User: The target is an SsgA family sporulation/cell division regulator from Streptomyces.

Target sequence: MSWDVILLRLPDDVTSVQEIPANYTPDPLGRRHDVLAAVTQAVPDVDLSDPAWGELSGPTWSIELNIGSEDPVDSVMLHIRGSGDDVLTPVLRLAEALRCKALDCAEGDLITPGQTSGWHAFQQFRDRVVGPSQ

Starting minibinder sequence: MNKKDRPVYMDKIIGFKIIARAQSIVSPDDTESLKRIEELRQQLKEANDDKSARNTFFALIVLAKKIKSQ

Folding the sequences together gives this model.
């Protein structure tokens, strides 16, 4: 079970998904080579041996990066597993490096340093479904 | 999961997860939301690439958030 976050170009003044027009089409994040370079600079430990599907691991968490093979890249989907707020650092670094917004696909919230409750809600939901280990 | 088992249409797969969640919380009396969920479900089913699925997927996120916040 993963927490799914999409990185996509939204207008800078958008603070809620409800402000986005129904027919809105995001601008691309950039040329594929530029996106791959920005990802590597933001999170140098990323494994891009398959550049369409990146892998990044932390002590208690993992991120799979679905970059795809299209040029330009329209968005990047992150599949986040594990626990701990440490994972939010690379998520926010990626959004900054790609000059885009990070959107929590489960709660529909934009992720910022001040709005990270979706990750905590996902961990709590997953723990209820799986149950506490003790 | 092997790299070859990764879905080509990831936005489509996540979109169906959002549909299932929205259907589990929407009031059966909310006929407008039920109609819209079904329209978006059909659009997502018809999508044949991530870009097409992404537009529908995005509309689903917006709808699911509105249903939740009512």
């Amino acid at each position: 079970m993963s927490w799914d976050v999409i990185l996509l170009r939204l207008p800078d003044d958008v603070t809620s998904v409800q402000e986005i027009p129904a027919n809105y089409t995001p601008d691309p994040l950039g040329r594929r080579h530029d996106v791959l370079a920005a990802v590597t600079q933001a999170v140098p430990d990323v494994d891009l041996s398959d550049p369409a599907w990146g892998e990044l691991s932390g002590p208690t968490w993992s991120i799979e990066l679905n970059i795809g093979s299209e040029d330009p890249v329209d968005s990047v989907m992150l599949h986040i597993r594990g626990s701990g707020d440490d994972v939010l650092t690379p998520v926010l670094r990626l959004a900054e490096a790609l000059r885009c917004k990070a959107l929590d696909c489960a709660e529909g919230d934009l992720i910022t340093p001040g709005q990270t409750s979706g990750w905590h809600a996902f961990q709590q939901f997953r723990d209820r479904v799986v149950g506490p280990s003790q | 999961m092997n790299k070859k088992d990764r879905p080509v249409y990831m936005d489509k797969i996540i979109g169906f997860k959002i549909i299932a969640r929205a259907q589990s919380i929407v009031s059966p009396d909310d006929t407008e939301s039920l109609k819209r969920i079904e329209e978006l479900r059909q659009q997502l089913k018809e999508a044949n690439d991530d870009k097409s699925a992404r537009n529908t997927f995005f509309a689903l996120i917006v709808l699911a958030k509105k249903i939740k916040s009512q």

Reply: All structures and binding effects discussed here are computed, not measured.

User: What does p.Arg6Ala/p.Lys65Ile do to the binder?

Reply: This candidate comes out behind the starting design in the prediction. Binder Arg6 originally rests on target Trp53 and pairs with target Glu64, while binder Lys65 forms a salt bridge with target Asp109. Removing those charges may matter, but the candidate cannot be placed reliably, so its contacts are unknown. The starting design remains the current lead.

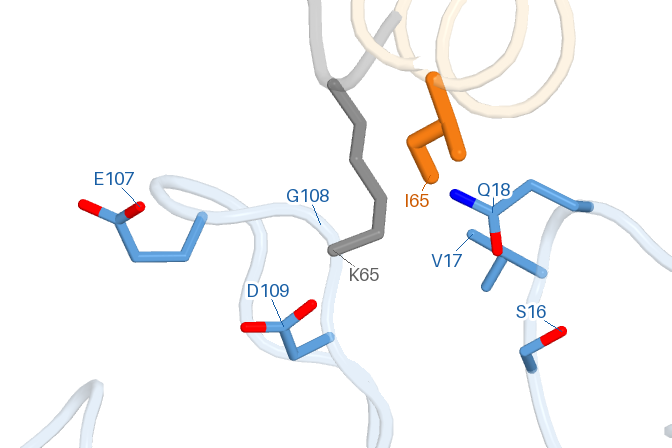
Binder p.Lys65Ile near target Val17, Gly108 and Asp109, with the old side chain gray, the new one orange and target residues blue. These views use one predicted model apiece and draw its polar contacts as dashes; the text goes by what most predictions agree on, which may be fewer bonds.

User: What about p.Asp50Glu?

Reply: It is predicted to be strongly beneficial and becomes the current lead. Binder Asp50, in helix 3, has no stable partner. Glutamate lies against the target's Gly68–Glu70 loop, hydrogen bonding to that loop's backbone and to its Ser69. The extra methylene probably supplies the necessary reach, outweighing the nearby negative charge of target Glu70.

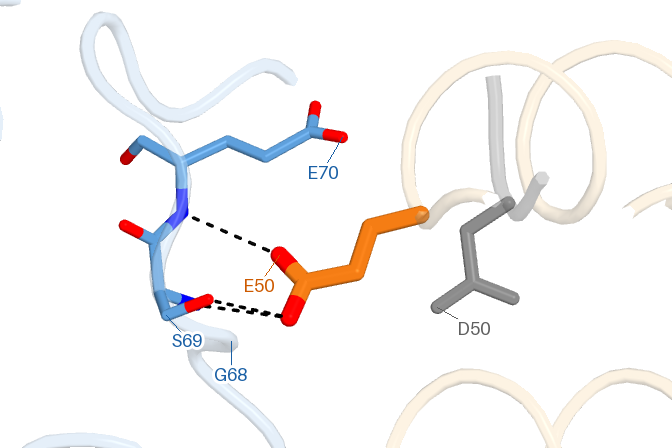
Binder p.Asp50Glu beside target Gly68, Ser69 and Glu70.

User: How does p.Phe57Asp fare?

Reply: It comes out far ahead in the prediction and is carried forward. The helix 3 phenylalanine sits against target Met77 and Cys105, whereas aspartate only grazes Met77. Meanwhile, binder Ile14 gains contact with target Met77 and His79. Removing the bulky ring may let neighboring residues settle more closely.

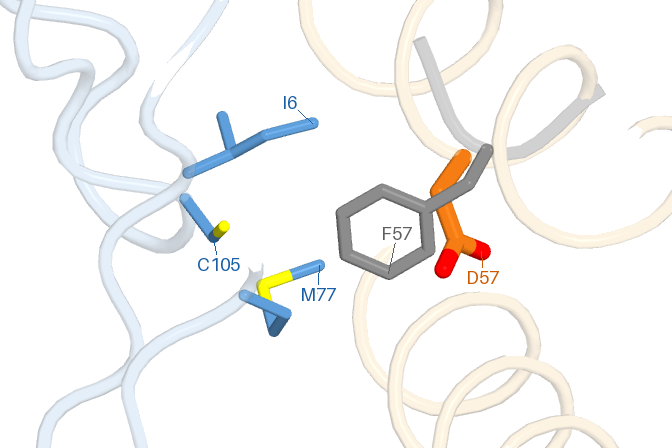
Binder p.Phe57Asp with target Ile6, Met77 and Cys105.

User: And p.Asp11Ala/p.Glu50Arg?

Reply: The pair is predicted to be strongly deleterious, so the current lead stands. Binder Asp11 only brushes target Asn66 and Met77, while binder Glu50 holds the target loop. No dependable arrangement emerges for the candidate. Arginine's side chain cannot accept hydrogen bonds as glutamate does, a plausible cause, though neither substitution is isolated.

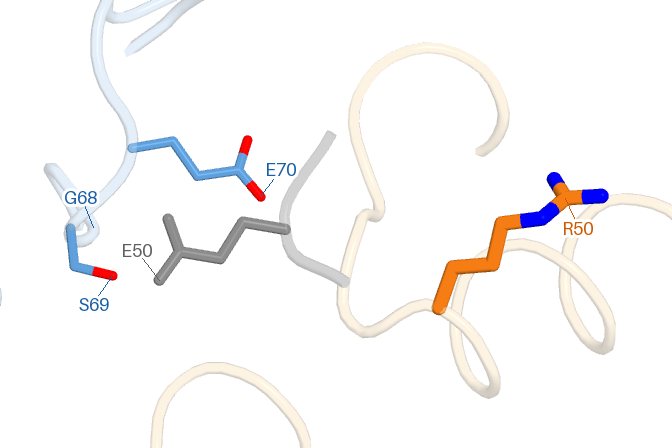
Binder p.Glu50Arg, overlaid on the earlier design's pose, near target Gly68, Ser69 and Glu70.

User: What happens with p.Ile14Arg?

Reply: It comes out behind in the prediction and is dropped. Binder Ile14, in helix 1, touches target Asp4, Met77 and His79. Arginine forms a salt bridge with Asp4 but trades His79 for Cys105, and binder Pro7 loses its backbone hydrogen bond to target Asn66. A long, charged side chain may shift the helix on these target strands.

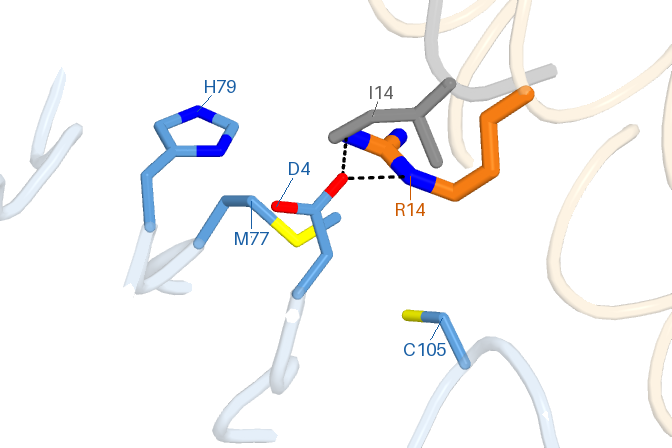
Binder p.Ile14Arg among target Asp4, Met77, His79 and Cys105.

User: What does p.Glu50Asp/p.Arg54Thr give?

Reply: A candidate that falls far behind the current lead in the prediction. Aspartate merely skims the target loop that glutamate hydrogen bonds to. In helix 3, threonine keeps contact with target Ile6 but lacks arginine's packing against target Met77 and hydrogen bonds to target Asn66 and Ser75. Both replacements seem too short, although their separate costs are unknown.

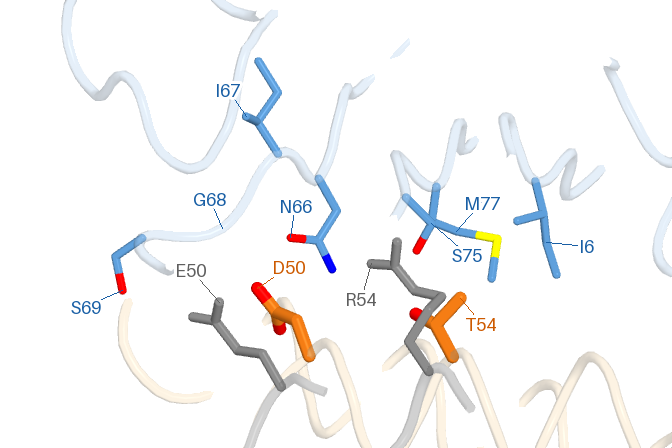
Binder p.Glu50Asp/p.Arg54Thr with target Ile6, Asn66, Ser69, Ser75 and Met77.

User: How about p.Met10Gln/p.Lys51Ala?

Reply: Together they are predicted to be strongly deleterious, and neither is kept. Glutamine in helix 1 preserves methionine's contact with target Trp53. Alanine in helix 3 retains the backbone hydrogen bond to target Glu70 but loses lysine's salt bridge with target Asp74. Binder Arg6 also loses its pairing with target Asp50. These losses may contribute, as may the added polarity beside the tryptophan.

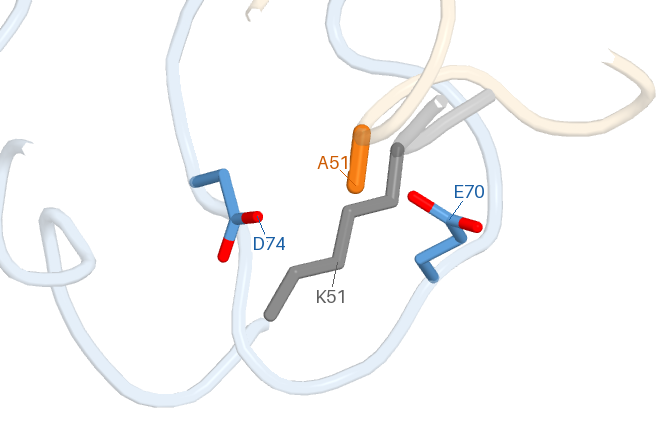
Binder p.Lys51Ala next to target Glu70 and Asp74.

User: And p.Ile14Val/p.Lys65Arg?

Reply: This candidate comes out ahead in the prediction, and both substitutions join the current lead. Valine stays against target Asp4 and Met77 and reaches Cys105, while binder Met10 takes over the contact with target His79. Arginine in helix 3 keeps the salt bridge with target Asp109 and adds a hydrogen bond to target Gln18. Either change could account for the gain.

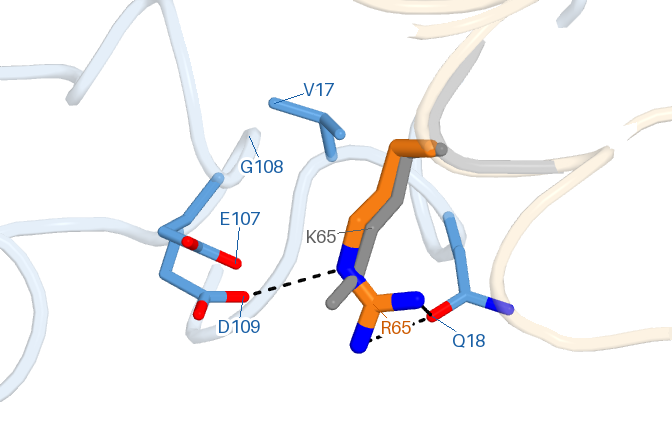
Binder p.Lys65Arg near target Val17, Gln18 and Asp109.

User: What is the effect of p.Ile61Tyr?

Reply: It is predicted to be strongly deleterious, so isoleucine stays. Both side chains extend from helix 3 onto target Leu103 and Cys105. With tyrosine, however, binder Arg65 and Ser69 lose their hydrogen bonds to target Gln18, and binder Lys68 parts from target Asp109. The larger ring may fit this hydrophobic patch poorly and displace the helix end.

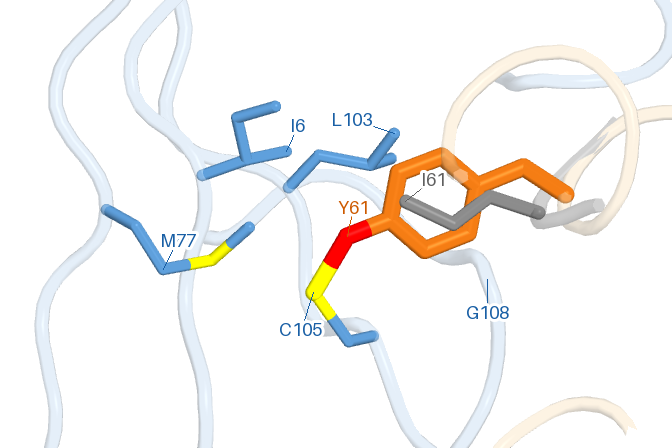
Binder p.Ile61Tyr facing target Leu103 and Cys105.

User: How does p.Arg6Lys/p.Asp57Asn compare?

Reply: It comes out level in the prediction, leaving the current lead unchanged. Lysine in helix 1 still lies on target Trp53, though without arginine's salt bridge to target Asp50. Asparagine touches target Met77 more lightly than aspartate. Neither that bridge nor the charge at binder position 57 appears essential.

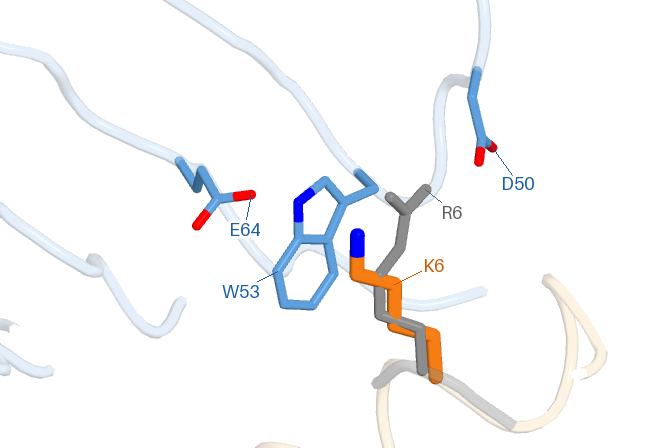
Binder p.Arg6Lys with target Asp50, Trp53 and Glu64.

User: What about p.Lys68Ser?

Reply: It is predicted to be neutral and is not adopted. Lysine, near the end of helix 3, forms salt bridges with target Glu107 and Asp109, while serine makes no lasting contact. Such peripheral charge pairs may add little because water competes for them.

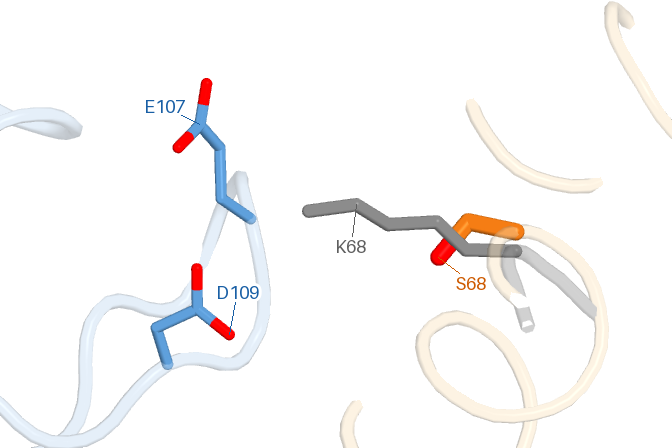
Binder p.Lys68Ser beside target Glu107 and Asp109.

User: And p.Asp57Ile/p.Arg65Gln?

Reply: The prediction puts it about even with the current lead, which stays. Isoleucine contacts target Met77 as aspartate does, suggesting that the earlier gain here reflects losing phenylalanine more than adding charge. Glutamine remains against target Val17 and Gln18 but gives up arginine's hydrogen bond to Gln18 and salt bridge with target Asp109.

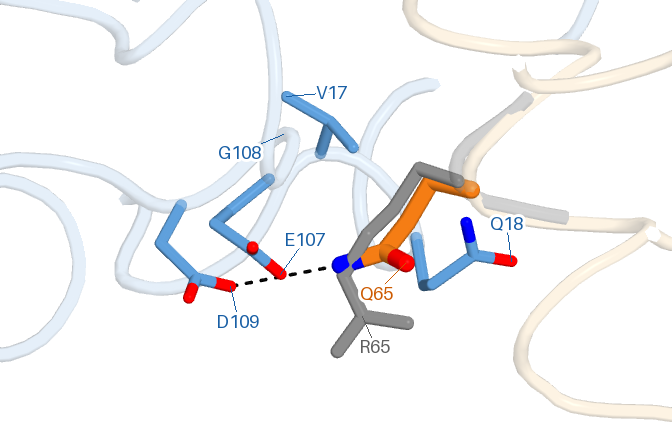
Binder p.Arg65Gln near target Val17, Gln18 and Asp109.

User: What does p.Lys3Ser do?

Reply: This substitution is predicted to be neutral, and lysine is retained. At the start of helix 1, either residue makes only glancing contact with target Asp50, so there is probably little to lose.

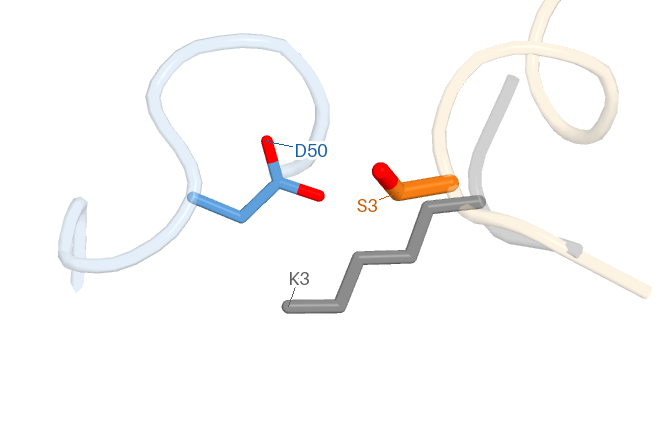
Binder p.Lys3Ser next to target Asp50.

User: How does p.Arg65Val fare?

Reply: It comes out level in the prediction and is not carried forward. Valine still meets target Val17, Gln18 and Gly108, without arginine's hydrogen bond or salt bridge. Packing seems sufficient here. This hints, without proof, that binder Val14 matters more in p.Ile14Val/p.Lys65Arg.

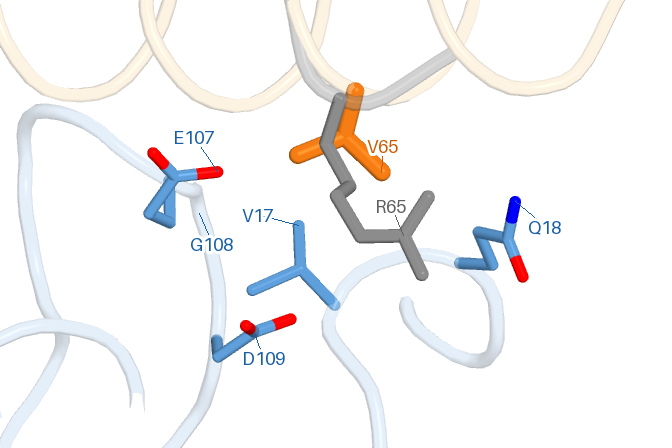
Binder p.Arg65Val with target Val17, Gln18, Gly108 and Asp109.

User: What happens with p.Arg6Asn/p.Lys68Arg?

Reply: The combination is predicted to be deleterious and is set aside. Asparagine loses binder Arg6's contacts with target Trp53 and Asp50, whereas binder Arg68 preserves lysine's salt bridges with target Glu107 and Asp109. Position 6 is therefore the likelier cause, consistent with the earlier alanine and lysine candidates, although it never changes alone.

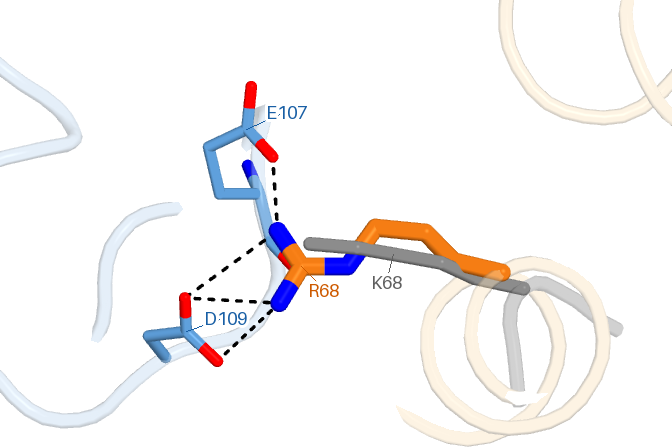
Binder p.Lys68Arg beside target Glu107 and Asp109.

User: And p.Arg54Lys/p.Arg65Glu?

Reply: It comes out far behind the current lead in the prediction. Lysine keeps a hydrogen bond to the backbone of target Ser75 but loses arginine's bond to target Asn66 and its packing against target Ile6 and Met77. Glutamate replaces the salt bridge to target Asp109 with a close approach of like charges. Both the missing guanidinium group and that repulsion could contribute.

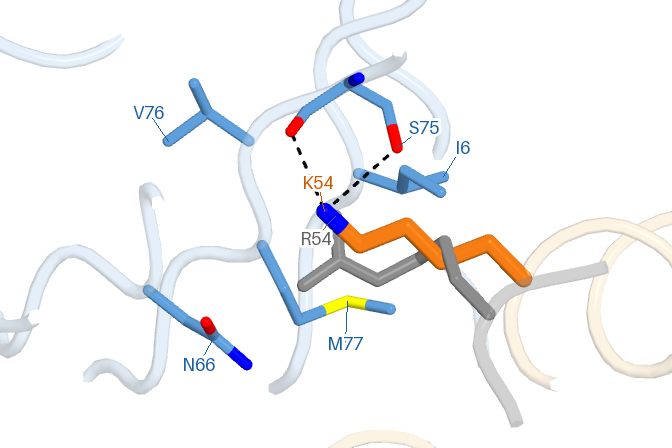
Binder p.Arg54Lys among target Ile6, Asn66, Ser75 and Met77.

User: Which design is best overall, and what does this target want from a binder?

Reply: The current lead, carrying p.Ile14Val/p.Asp50Glu/p.Phe57Asp/p.Lys65Arg, is best and comes out far ahead of the start in the prediction.

Its sequence: MNKKDRPVYMDKIVGFKIIARAQSIVSPDDTESLKRIEELRQQLKEANDEKSARNTDFALIVLARKIKSQ

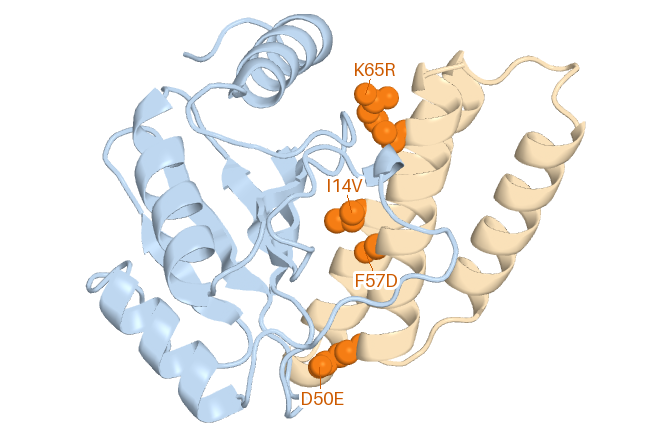
The whole complex, with the target pale blue, the binder pale orange and side chains that differ from the start as orange spheres.

The predictions favor a binder whose helix 3 combines hydrogen bonding with compact packing. The clearest preferences are glutamate at position 50, reaching the target's Gly68–Glu70 loop, something smaller than phenylalanine at 57, and isoleucine at 61 against target Leu103 and Cys105. Paired substitutions also support keeping binder Arg54, which bonds to the target backbone, and Lys51 beside target Asp74.

On helix 1, they favor a small branched hydrophobic residue at 14 and, less certainly, a long basic residue at 6 and methionine at 10, both against target Trp53. Binder positions 3, 65 and 68 are more forgiving.

The predictions disfavor aromatic bulk at binder positions 57 and 61, arginine at 14 and aspartate at 50. Arginine at 50, short side chains at 6, replacements for Arg54 and an acid at 65 are also suspect, though each appears only alongside another substitution.